An arginine in a loop of a Streptomyces PDZ domain-containing protein sits where the heavy and light chains of the starting antibody Fv meet. Every gain, loss and tie described here is an estimate from computation, as is every structure; none is measured.

Target sequence: MKRQTAVAPAPAPSTAPRTAPSAPVVTRLGVEVADDRRPGALVVAVHVPGPGSSAGLVRGDVLLSFGATRVDSAADLARAVARARPGDAVELTVRRRGGGHQQLTAVPGIVT

Starting Fv: VH: EVQLVESGGGLVQPGGSLRLSCAASGFDLSNAILSWVRQAPGKGLEWVATIDTDRGSTYYLDSVKGRFTISRDSSKNTLYLQMNSLRAEDTAVYYCAPNNLSPTGYWGQGTLVTVSS VL: DIQMTQSPSSLSASVGDRVTITCKASQNVYDRLAWYQQKPGKAPKTLIYLVSSRQTGVPSRFSGSGSGTDFTLTISSLQPEDFATYFCLQSRPGRLTFGQGTKVEIK

The two are predicted to dock like this:
């Protein structure tokens, strides 16, 4: 019976502030997002299968809105997705690589 | 589905105070960027104040800074504008304007503030 | 602050005309540009958000375009219900700025 839990390594202590890239935030859309220099949430990874891949999100998309919620950061998106009811369709607006805007429909809560 | 209802306007003398309310339904104000926008009779739209509740930031039109205070009460899902030291130039219809990017973002009907002797 | 200069201030047009309204920002506003329609005695109504995305229920004759500092609202074939005042708004995080408005009148 394998009920063993591997002990995760303790996180390395942070001893001083450093300039570092923003860490990606994993969302219930099955995508990882980071802050972009421009307002929005930059998609840095798309998990397949998942709600994001099914909606047509691709790496390099910048999410600008999630339903009624404006998205200016990765944290904005994470909070908006966390509030969404699983199974409800939500319209997204993204800016694609190449500069065009596109509306997509996602259904949060589909397993990645 | 989203509804915003402004209230608290009225006639007030210069130097007086009013508190405007914007009650929201179908929309959670706790993670919203919300603004007050006003329109003087026969004039264009003028931004007054914004609260970014996620970042804890507030912003004000220079002519109202120090006199007006934007706030919210998440337990009542309500946005407020406390207006002190009112002047004739503050006469306008005041609108609550949630997320200017939202496809479901509605403007309320507005509430009239008249500042007159 | 970011100034928004809207052109023209007013125009006269006939039903069926193509109407173009421009909005110029004093600084880059990225994607945070919206267009509003307002009829007399009414609250403003959102037409276009994020430069080019139509709000639900807005007819396809309305389109938005532009980038950076230069933006355009186009009405491809003006209808009687389109006679109104139109505003642009920049909404970068922080302070908001409206254009001064464009009144579209019956010729």
């Amino acid at each position: 019976m394998k009920r063993q839990t591997a002990v995760a390594p303790a996180p390395a202590p942070s001893t001083a502030p450093r300039t570092a890239p923003s860490a990606p935030v994993v969302t219930r859309l099955g995508v990882e997002v980071a802050d972009d220099r421009r307002p929005g949430a930059l998609v840095v990874a798309v998990h397949v299968p998942g709600p994001g891949s099914s909606a047509g999100l691709v790496r390099g998309d910048v999410l600008l809105s999630f339903g009624a919620t404006r998205v200016d950061s990765a944290a904005d998106l994470a909070r908006a997705v966390a509030r969404a009811r699983p199974g409800d369709a939500v319209e997204l607006t993204v800016r694609r690589r190449g500069g065009g805007h596109q509306q997509l429909t996602a259904v949060p809560g589909i397993v990645t | 589905e989203v509804q915003l209802v402004e209230s608290g306007g009225g006639l007030v003398q210069p130097g007086g105070s009013l508190r405007l309310s914007c009650a929201a339904s179908g929309f959670d104000l706790s993670n919203a960027i919300l603004s007050w926008v006003r329109q003087a009779p026969g004039k264009g739209l003028e931004w007054v104040a914004t609260i970014d509740t996620d970042r804890g930031s507030t912003y004000y039109l220079d002519s109202v800074k120090g006199r007006f205070t934007i706030s919210r009460d998440s337990s009542k899902n309500t946005l407020y504008l406390q207006m002190n030291s009112l002047r004739a130039e503050d006469t306008a219809v005041y609108y609550c304007a949630p997320n200017n990017l939202s496809p479901t973002g509605y403007w309320g009907q507005g509430t009239l503030v008249t500042v007159s002797s | 602050d970011i100034q928004m200069t809207q052109s023209p201030s007013s125009l006269s047009a006939s039903v069926g005309d193509r109407v173009t309204i421009t909005c110029k920002a004093s600084q880059n506003v990225y994607d945070r540009l919206a267009w509003y329609q307002q009829k007399p005695g009414k609250a403003p109504k959102t037409l276009i958000y994020l430069v080019s995305s139509r709000q639900t229920g807005v007819p396809s004759r309305f389109s938005g375009s532009g980038s950076g500092t230069d933006f355009t609202l186009t009405i491809s074939s003006l209808q009687p219900e389109d006679f109104a005042t139109y505003f642009c708004l920049q909404s970068r995080p922080g302070r908001l700025t409206f254009g001064q408005g464009t009144k579209v009148e019956i010729k």

Numbering is sequential along each chain. That arginine, target Arg70, is flanked by a target helix bearing Asp76, Arg79 and Arg83, which faces the heavy chain, and target strands bearing Leu64, Thr93, Arg95, His101 and Gln103, which face the light chain. Each variant is built on and compared with the incumbent, the best design so far, initially the starting Fv.

Heavy p.Asn99Leu with light p.Leu50Tyr leaves predicted affinity about unchanged. In CDR-L2, tyrosine keeps leucine's packing on target Leu64 and Thr93, adding contact with Ser65 and a hydrogen bond to the Leu64 backbone. Possibly offsetting this, light Val51 leaves target His101. Heavy residue 99 loses only a glancing contact with target Arg70.

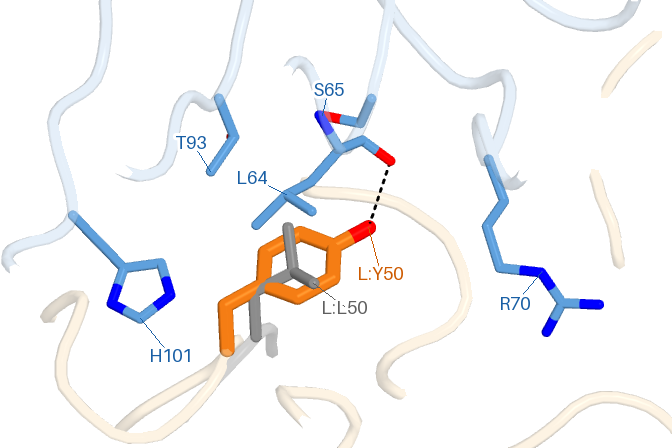
Light p.Leu50Tyr near target Leu64, Ser65 and Thr93, with the old side chain gray, the new one orange and target residues blue. Here and below, any dashes link polar atoms that lie close in one sampled model; the text counts only contacts that most of the models share.

Light p.Ser53Tyr/p.Pro93Lys ranks level with the incumbent. Tyr53 packs against and hydrogen-bonds to target Gln103, which serine only brushed, but light Tyr49 loses its own bond to that residue, suggesting a simple exchange. In CDR-L3, lysine gives up proline's packing on target Pro39.

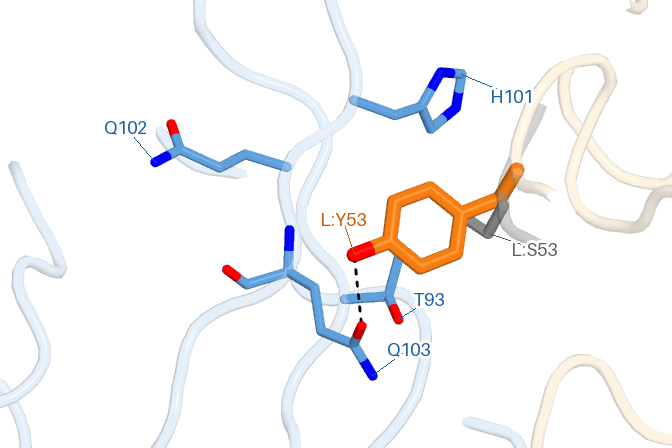
Light p.Ser53Tyr near target Thr93, His101 and Gln103.

For heavy p.Leu101Phe with light p.Leu50Met, little change in binding is predicted. Both mutations preserve hydrophobic character and existing packing: heavy 101 on target Arg70, light 50 on target Leu64 and Thr93. Light Met50 adds a backbone hydrogen bond to target His101, while light Ser91 loses one to target Arg70.

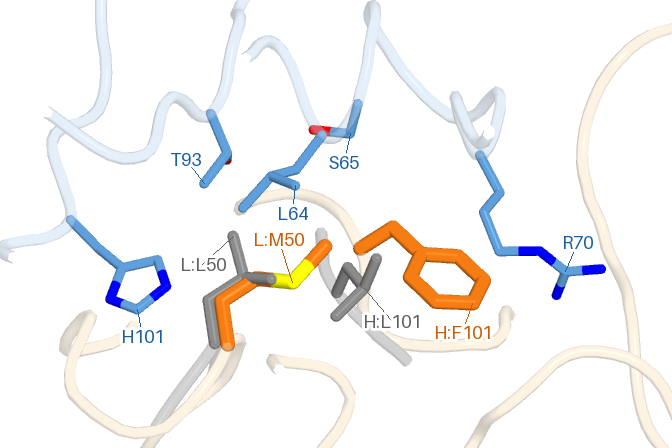
Light p.Leu50Met and heavy p.Leu101Phe near target Leu64, Arg70 and Thr93, with the old binder overlaid on the new pose.

Light p.Ser91Trp brings a large predicted loss. This CDR-L3 serine hydrogen-bonds to target Arg70 through its backbone, and with tryptophan the complex cannot be modelled reliably. The indole is probably too bulky for a position so close to the arginine.

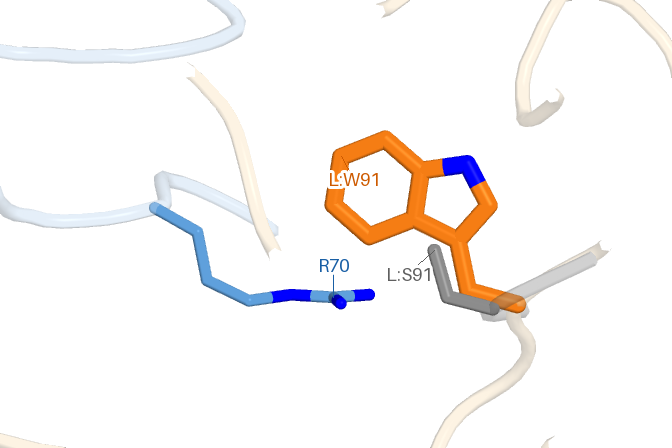
Light p.Ser91Trp near target Arg70, with the variant overlaid on the earlier pose.

Heavy p.Asn31Lys with light p.Ser91Thr ranks lower. In CDR-H1, asparagine packs on target Arg83, whereas lysine only skims it, perhaps because the charges repel. Light Thr91 keeps the backbone bond to target Arg70, but a cost from its added methyl group cannot be excluded.

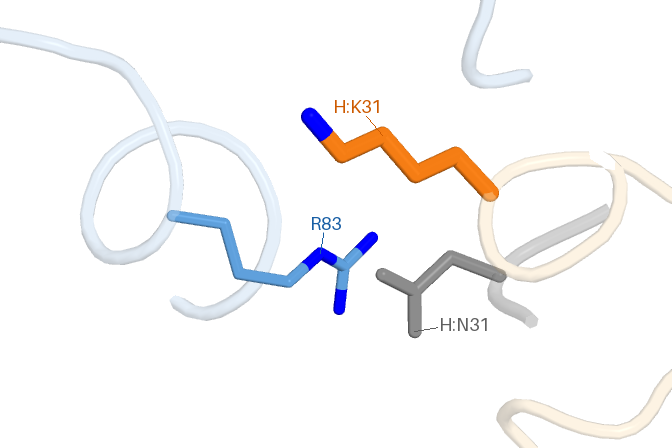
Heavy p.Asn31Lys near target Arg83, with the old binder overlaid on the new pose.

Heavy p.Asn99Gln with light p.Tyr30Arg is expected to be a much weaker binder, and no dependable pose emerges. Light Tyr30, in CDR-L1, rests on target Arg38 and Pro39, so arginine would put like charges together. That is the likelier cause, since heavy Asn99 hardly engages the target, though neither mutation is tested alone.

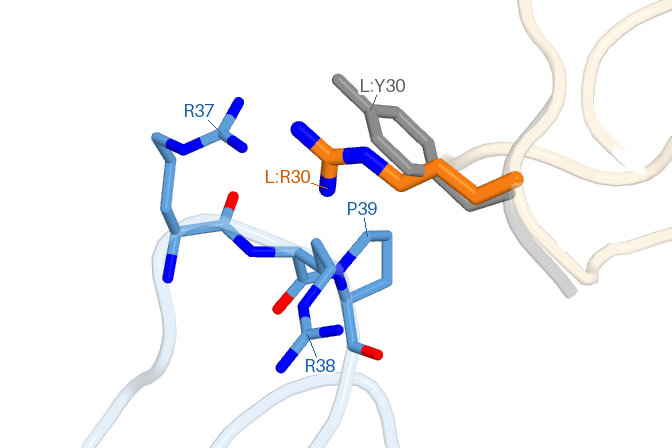
Light p.Tyr30Arg near target Arg37, Arg38 and Pro39, with the variant overlaid on the earlier pose.

Predicted affinity holds steady with heavy p.Asp54Glu and light p.Tyr30Asp. In CDR-H2, glutamate keeps the salt bridge to target Arg79, adds packing there and escapes aspartate's proximity to the like-charged target Asp76. Light Asp30 still packs on target Arg38 and Pro39, so a ring seems dispensable at that position.

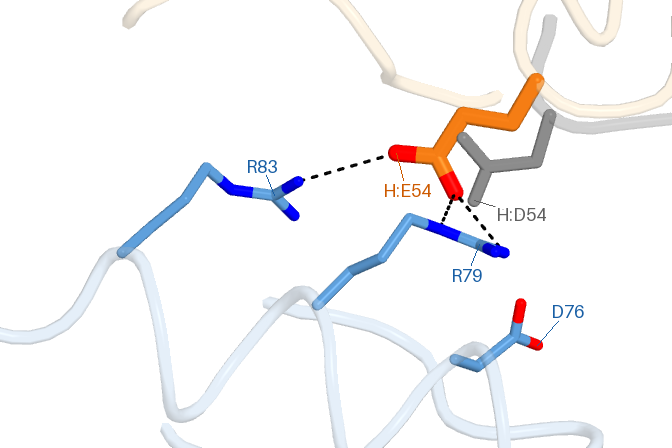
Heavy p.Asp54Glu near target Asp76, Arg79 and Arg83.

Heavy p.Asp54Tyr is predicted to boost binding and becomes the incumbent. The salt bridge to target Arg79 and the repulsion from Asp76 both disappear, and tyrosine packs on Arg79 instead. Because the glutamate variant also relieved that repulsion without a gain, the benefit plausibly involves the neutral ring lying against the arginine.

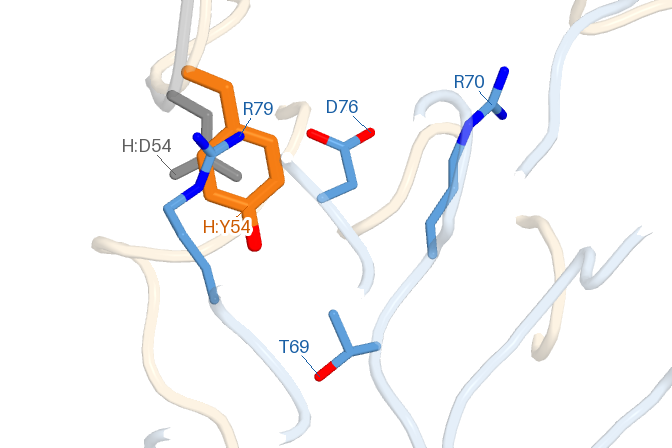
Heavy p.Asp54Tyr near target Asp76 and Arg79, with the old binder overlaid on the new pose.

With heavy p.Phe27Tyr and light p.Arg92Glu, predicted affinity is lower. Heavy Tyr27 packs more closely on target Ala68, but light Glu92, despite its complementary charge, only grazes target Arg70, as arginine did. The pose shifts and light Pro93 comes away from target Pro39 and Asp72, which may outweigh new contacts by heavy Asn100.

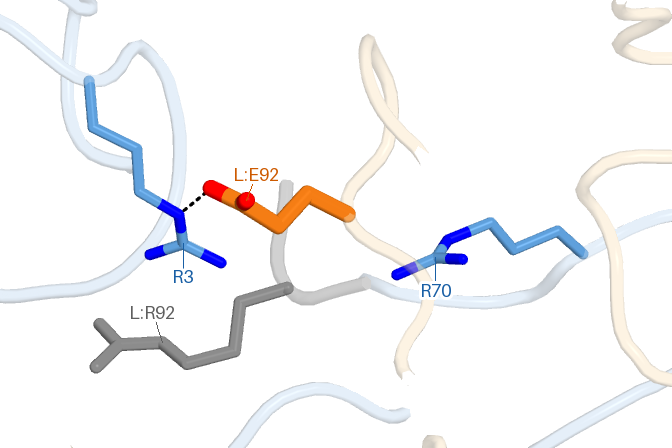
Light p.Arg92Glu near target Arg3 and Arg70.

Heavy p.Pro103Val with light p.Leu50Met is predicted to diminish binding. In the incumbent, this CDR-H3 proline packs on target Ser65 and Arg70; valine makes no lasting contact. Light Met50 retains target Leu64 but loses Thr93. Methionine was tolerated earlier, so suspicion falls on removing the proline, whose ring may also shape the loop.

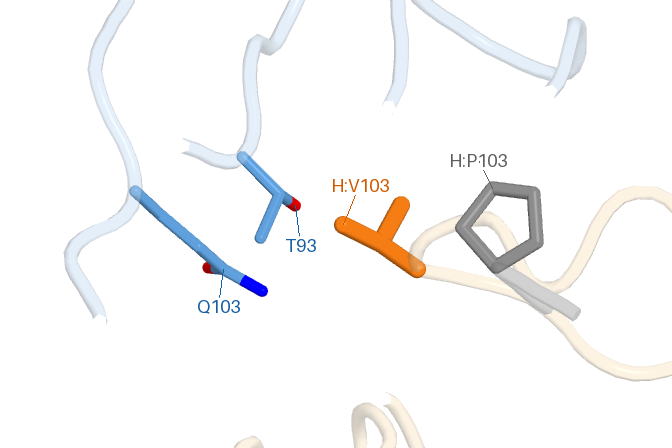
Heavy p.Pro103Val near target Thr93 and Gln103, with the old binder overlaid on the new pose.

Light p.Leu50Arg/p.Arg95Met ranks far lower and yields no trustworthy pose. Arginine replaces the leucine lying on target Leu64 and Thr93, probably forcing a charge onto a patch that accepts uncharged side chains. Light Arg95 has no stable target contact, although its replacement could matter indirectly.

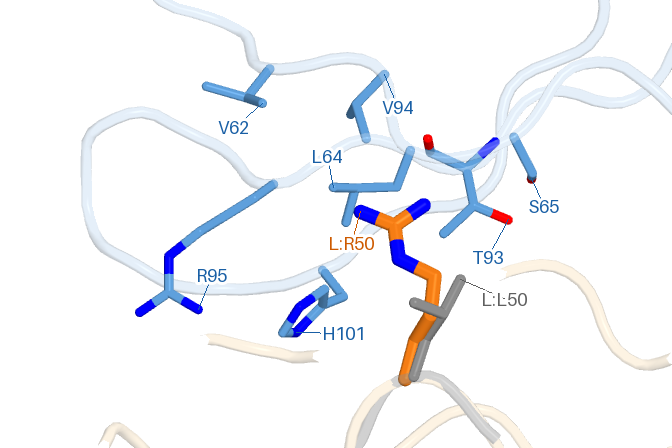
Light p.Leu50Arg near target Leu64, Thr93 and Arg95, with the variant overlaid on the earlier pose.

Predicted affinity is much lower for heavy p.Arg55Glu with light p.Asp31Ser, whose binding mode is uncertain. Heavy Arg55 forms a salt bridge with target Asp76, which glutamate would repel. Light Asp31 forms one with target Arg95 and hydrogen-bonds to His101, and serine lacks its charge. Either mutation could explain the loss.

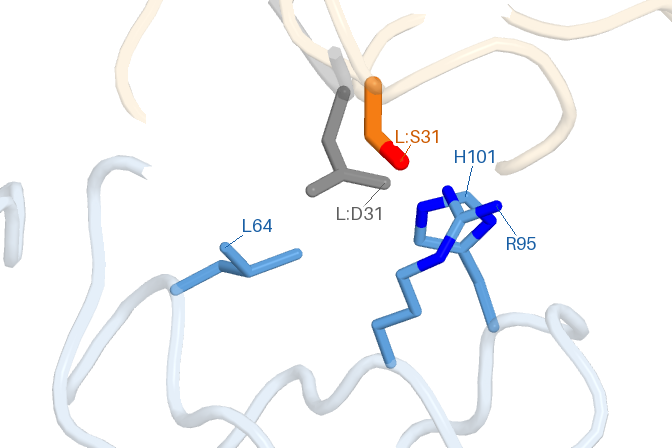
Light p.Asp31Ser near target Leu64, Arg95 and His101, with the variant overlaid on the earlier pose.

Heavy p.Ser30Thr with light p.Tyr49Leu ranks alongside the incumbent. Neither residue at heavy 30 holds a contact with the target. In the light framework, leucine forfeits the tyrosine's hydrogen bond to target Gln103, which therefore appears to contribute little.

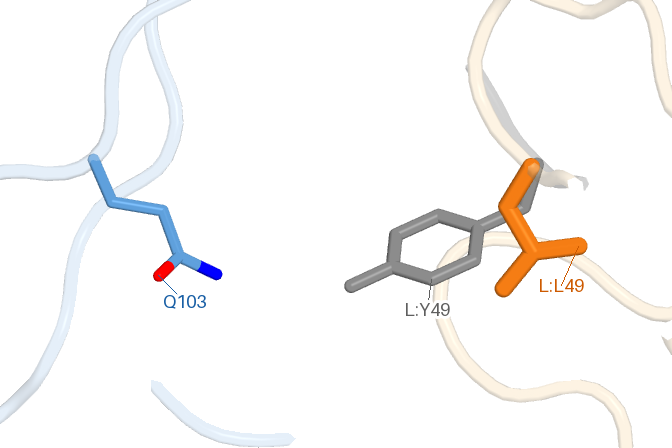
Light p.Tyr49Leu near target Gln103.

Heavy p.Asn31His/p.Ser102Gly is predicted to be neutral. Histidine maintains asparagine's packing on target Arg83, consistent with a preference for a largely uncharged neighbour there. Glycine sacrifices only a marginal contact with target Arg70.

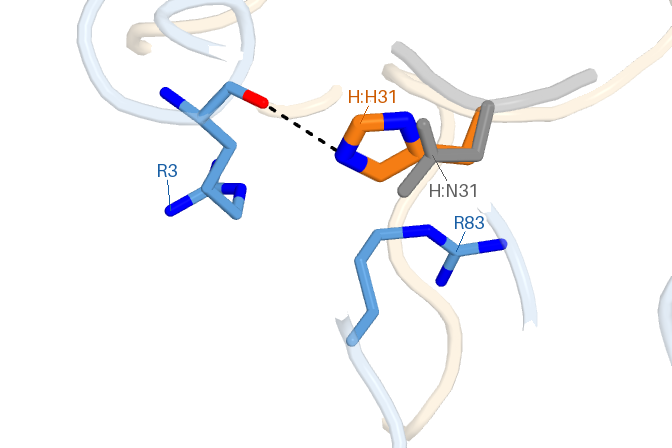
Heavy p.Asn31His near target Arg3 and Arg83, with the old binder overlaid on the new pose.

Light p.Arg92Tyr produces a large predicted loss. Where arginine scarcely reached target Arg70, tyrosine packs on target Pro39, while light Pro93 loses both Pro39 and Asp72. The ring may be displacing its neighbour in this setting, but the contacts do not account for the size of the drop.

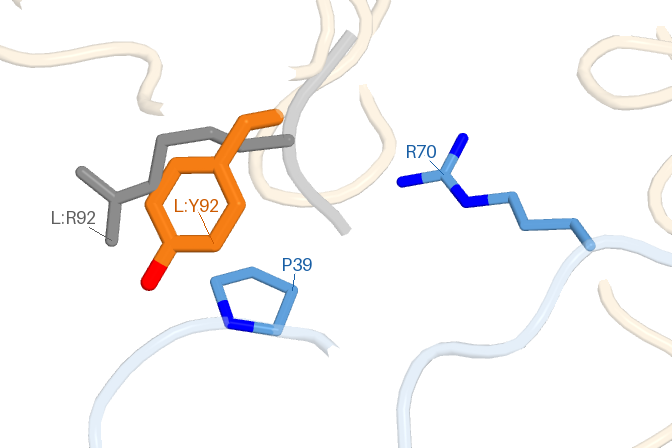
Light p.Arg92Tyr near target Pro39 and Arg70.

Heavy p.Leu101Thr with light p.Arg32Phe gives a predicted gain and takes over as incumbent. Light Arg32 had a salt bridge to target Asp72 and hydrogen bonds to the Leu64 and Val71 backbones, but crowded the like-charged Arg70. Phenylalanine trades these for packing on target Pro39, Leu64 and Arg70. Heavy Leu101 had lost steady contact, whereas, in a shifted pose, threonine packs on target Arg70 and hydrogen-bonds with Leu64, Ser65 and Thr93. Charge relief and new polar contacts may both help; their shares are unresolved.

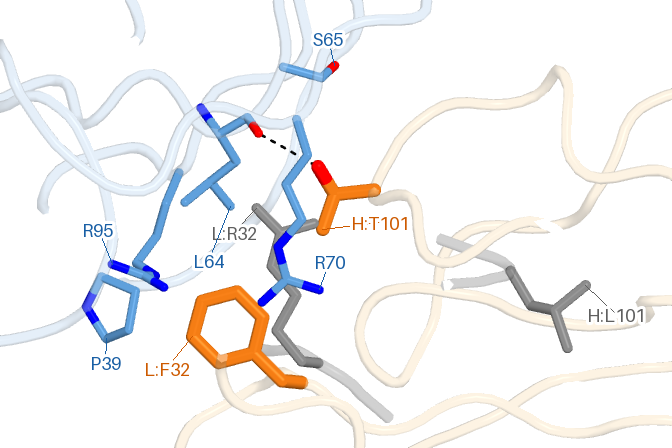
Light p.Arg32Phe and heavy p.Leu101Thr near target Pro39, Leu64, Ser65 and Arg70, with the old binder overlaid on the new pose.

Heavy p.Thr53Glu with light p.Arg92Tyr ranks higher and is carried forward. Light Tyr92 now packs on target Pro39, Arg70 and Asp72, in place of arginine's slight touch on Arg70. The pose shifts again, bringing heavy Tyr54 onto target Asp76 and breaking heavy Thr101's bonds to target Leu64 and Thr93. Heavy 53 has no steady contact before or after. Tyr92 was costly earlier, so its effect seems to depend on context: light Phe32 may make room for it, or heavy Glu53 may act indirectly.

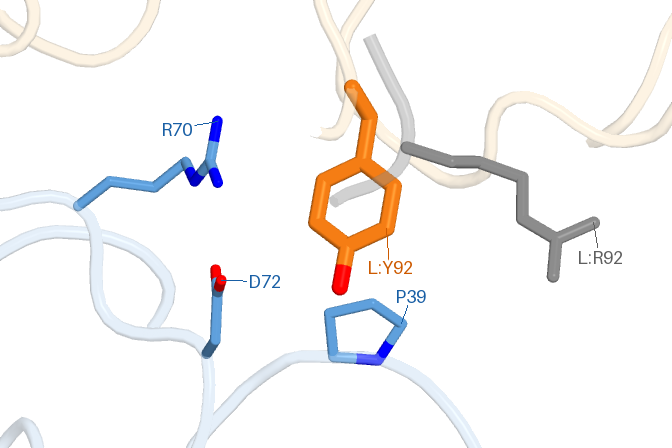
Light p.Arg92Tyr near target Pro39, Arg70 and Asp72.

This variant, carrying heavy p.Thr53Glu/p.Asp54Tyr/p.Leu101Thr and light p.Arg32Phe/p.Arg92Tyr, is the best overall. It ranks far higher than the starting Fv, with moderate confidence in its predicted interface.

Final Fv: VH: EVQLVESGGGLVQPGGSLRLSCAASGFDLSNAILSWVRQAPGKGLEWVATIDEYRGSTYYLDSVKGRFTISRDSSKNTLYLQMNSLRAEDTAVYYCAPNNTSPTGYWGQGTLVTVSS VL: DIQMTQSPSSLSASVGDRVTITCKASQNVYDFLAWYQQKPGKAPKTLIYLVSSRQTGVPSRFSGSGSGTDFTLTISSLQPEDFATYFCLQSYPGRLTFGQGTKVEIK

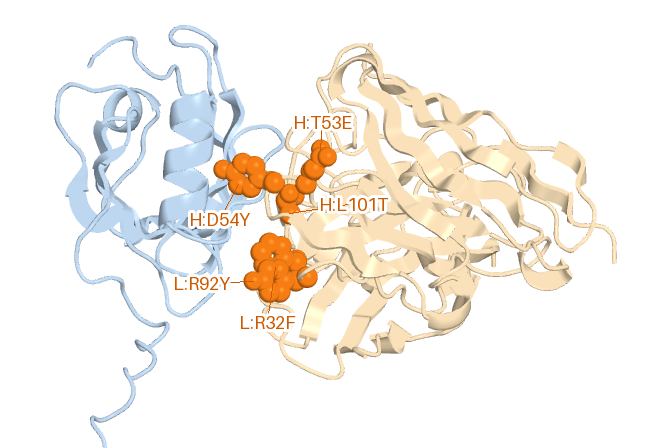
The final complex, with the target pale blue, the binder pale orange and side chains that differ from the start shown as orange spheres.

The predictions favor aromatic packing against this target's arginines. Tyrosine at heavy 54, the only gain isolated to one mutation, lies on target Arg79. Phenylalanine at light 32 and tyrosine at light 92 cover target Arg70 and Pro39, though the tyrosine is favored only in the company of the other late mutations. Around this core, the predictions support keeping heavy Arg55 against target Asp72 and Asp76, light Asp31 against target Arg95 and His101, an uncharged side chain such as leucine at light 50 over target Leu64, a small one at light 91, and proline at heavy 103.

They disfavor bulk at light 91 and, on the evidence of paired mutations, removing both flanking salt bridges or placing positive charge at heavy 31, light 30 or light 50. Extra contact with target Gln103 brings no predicted benefit.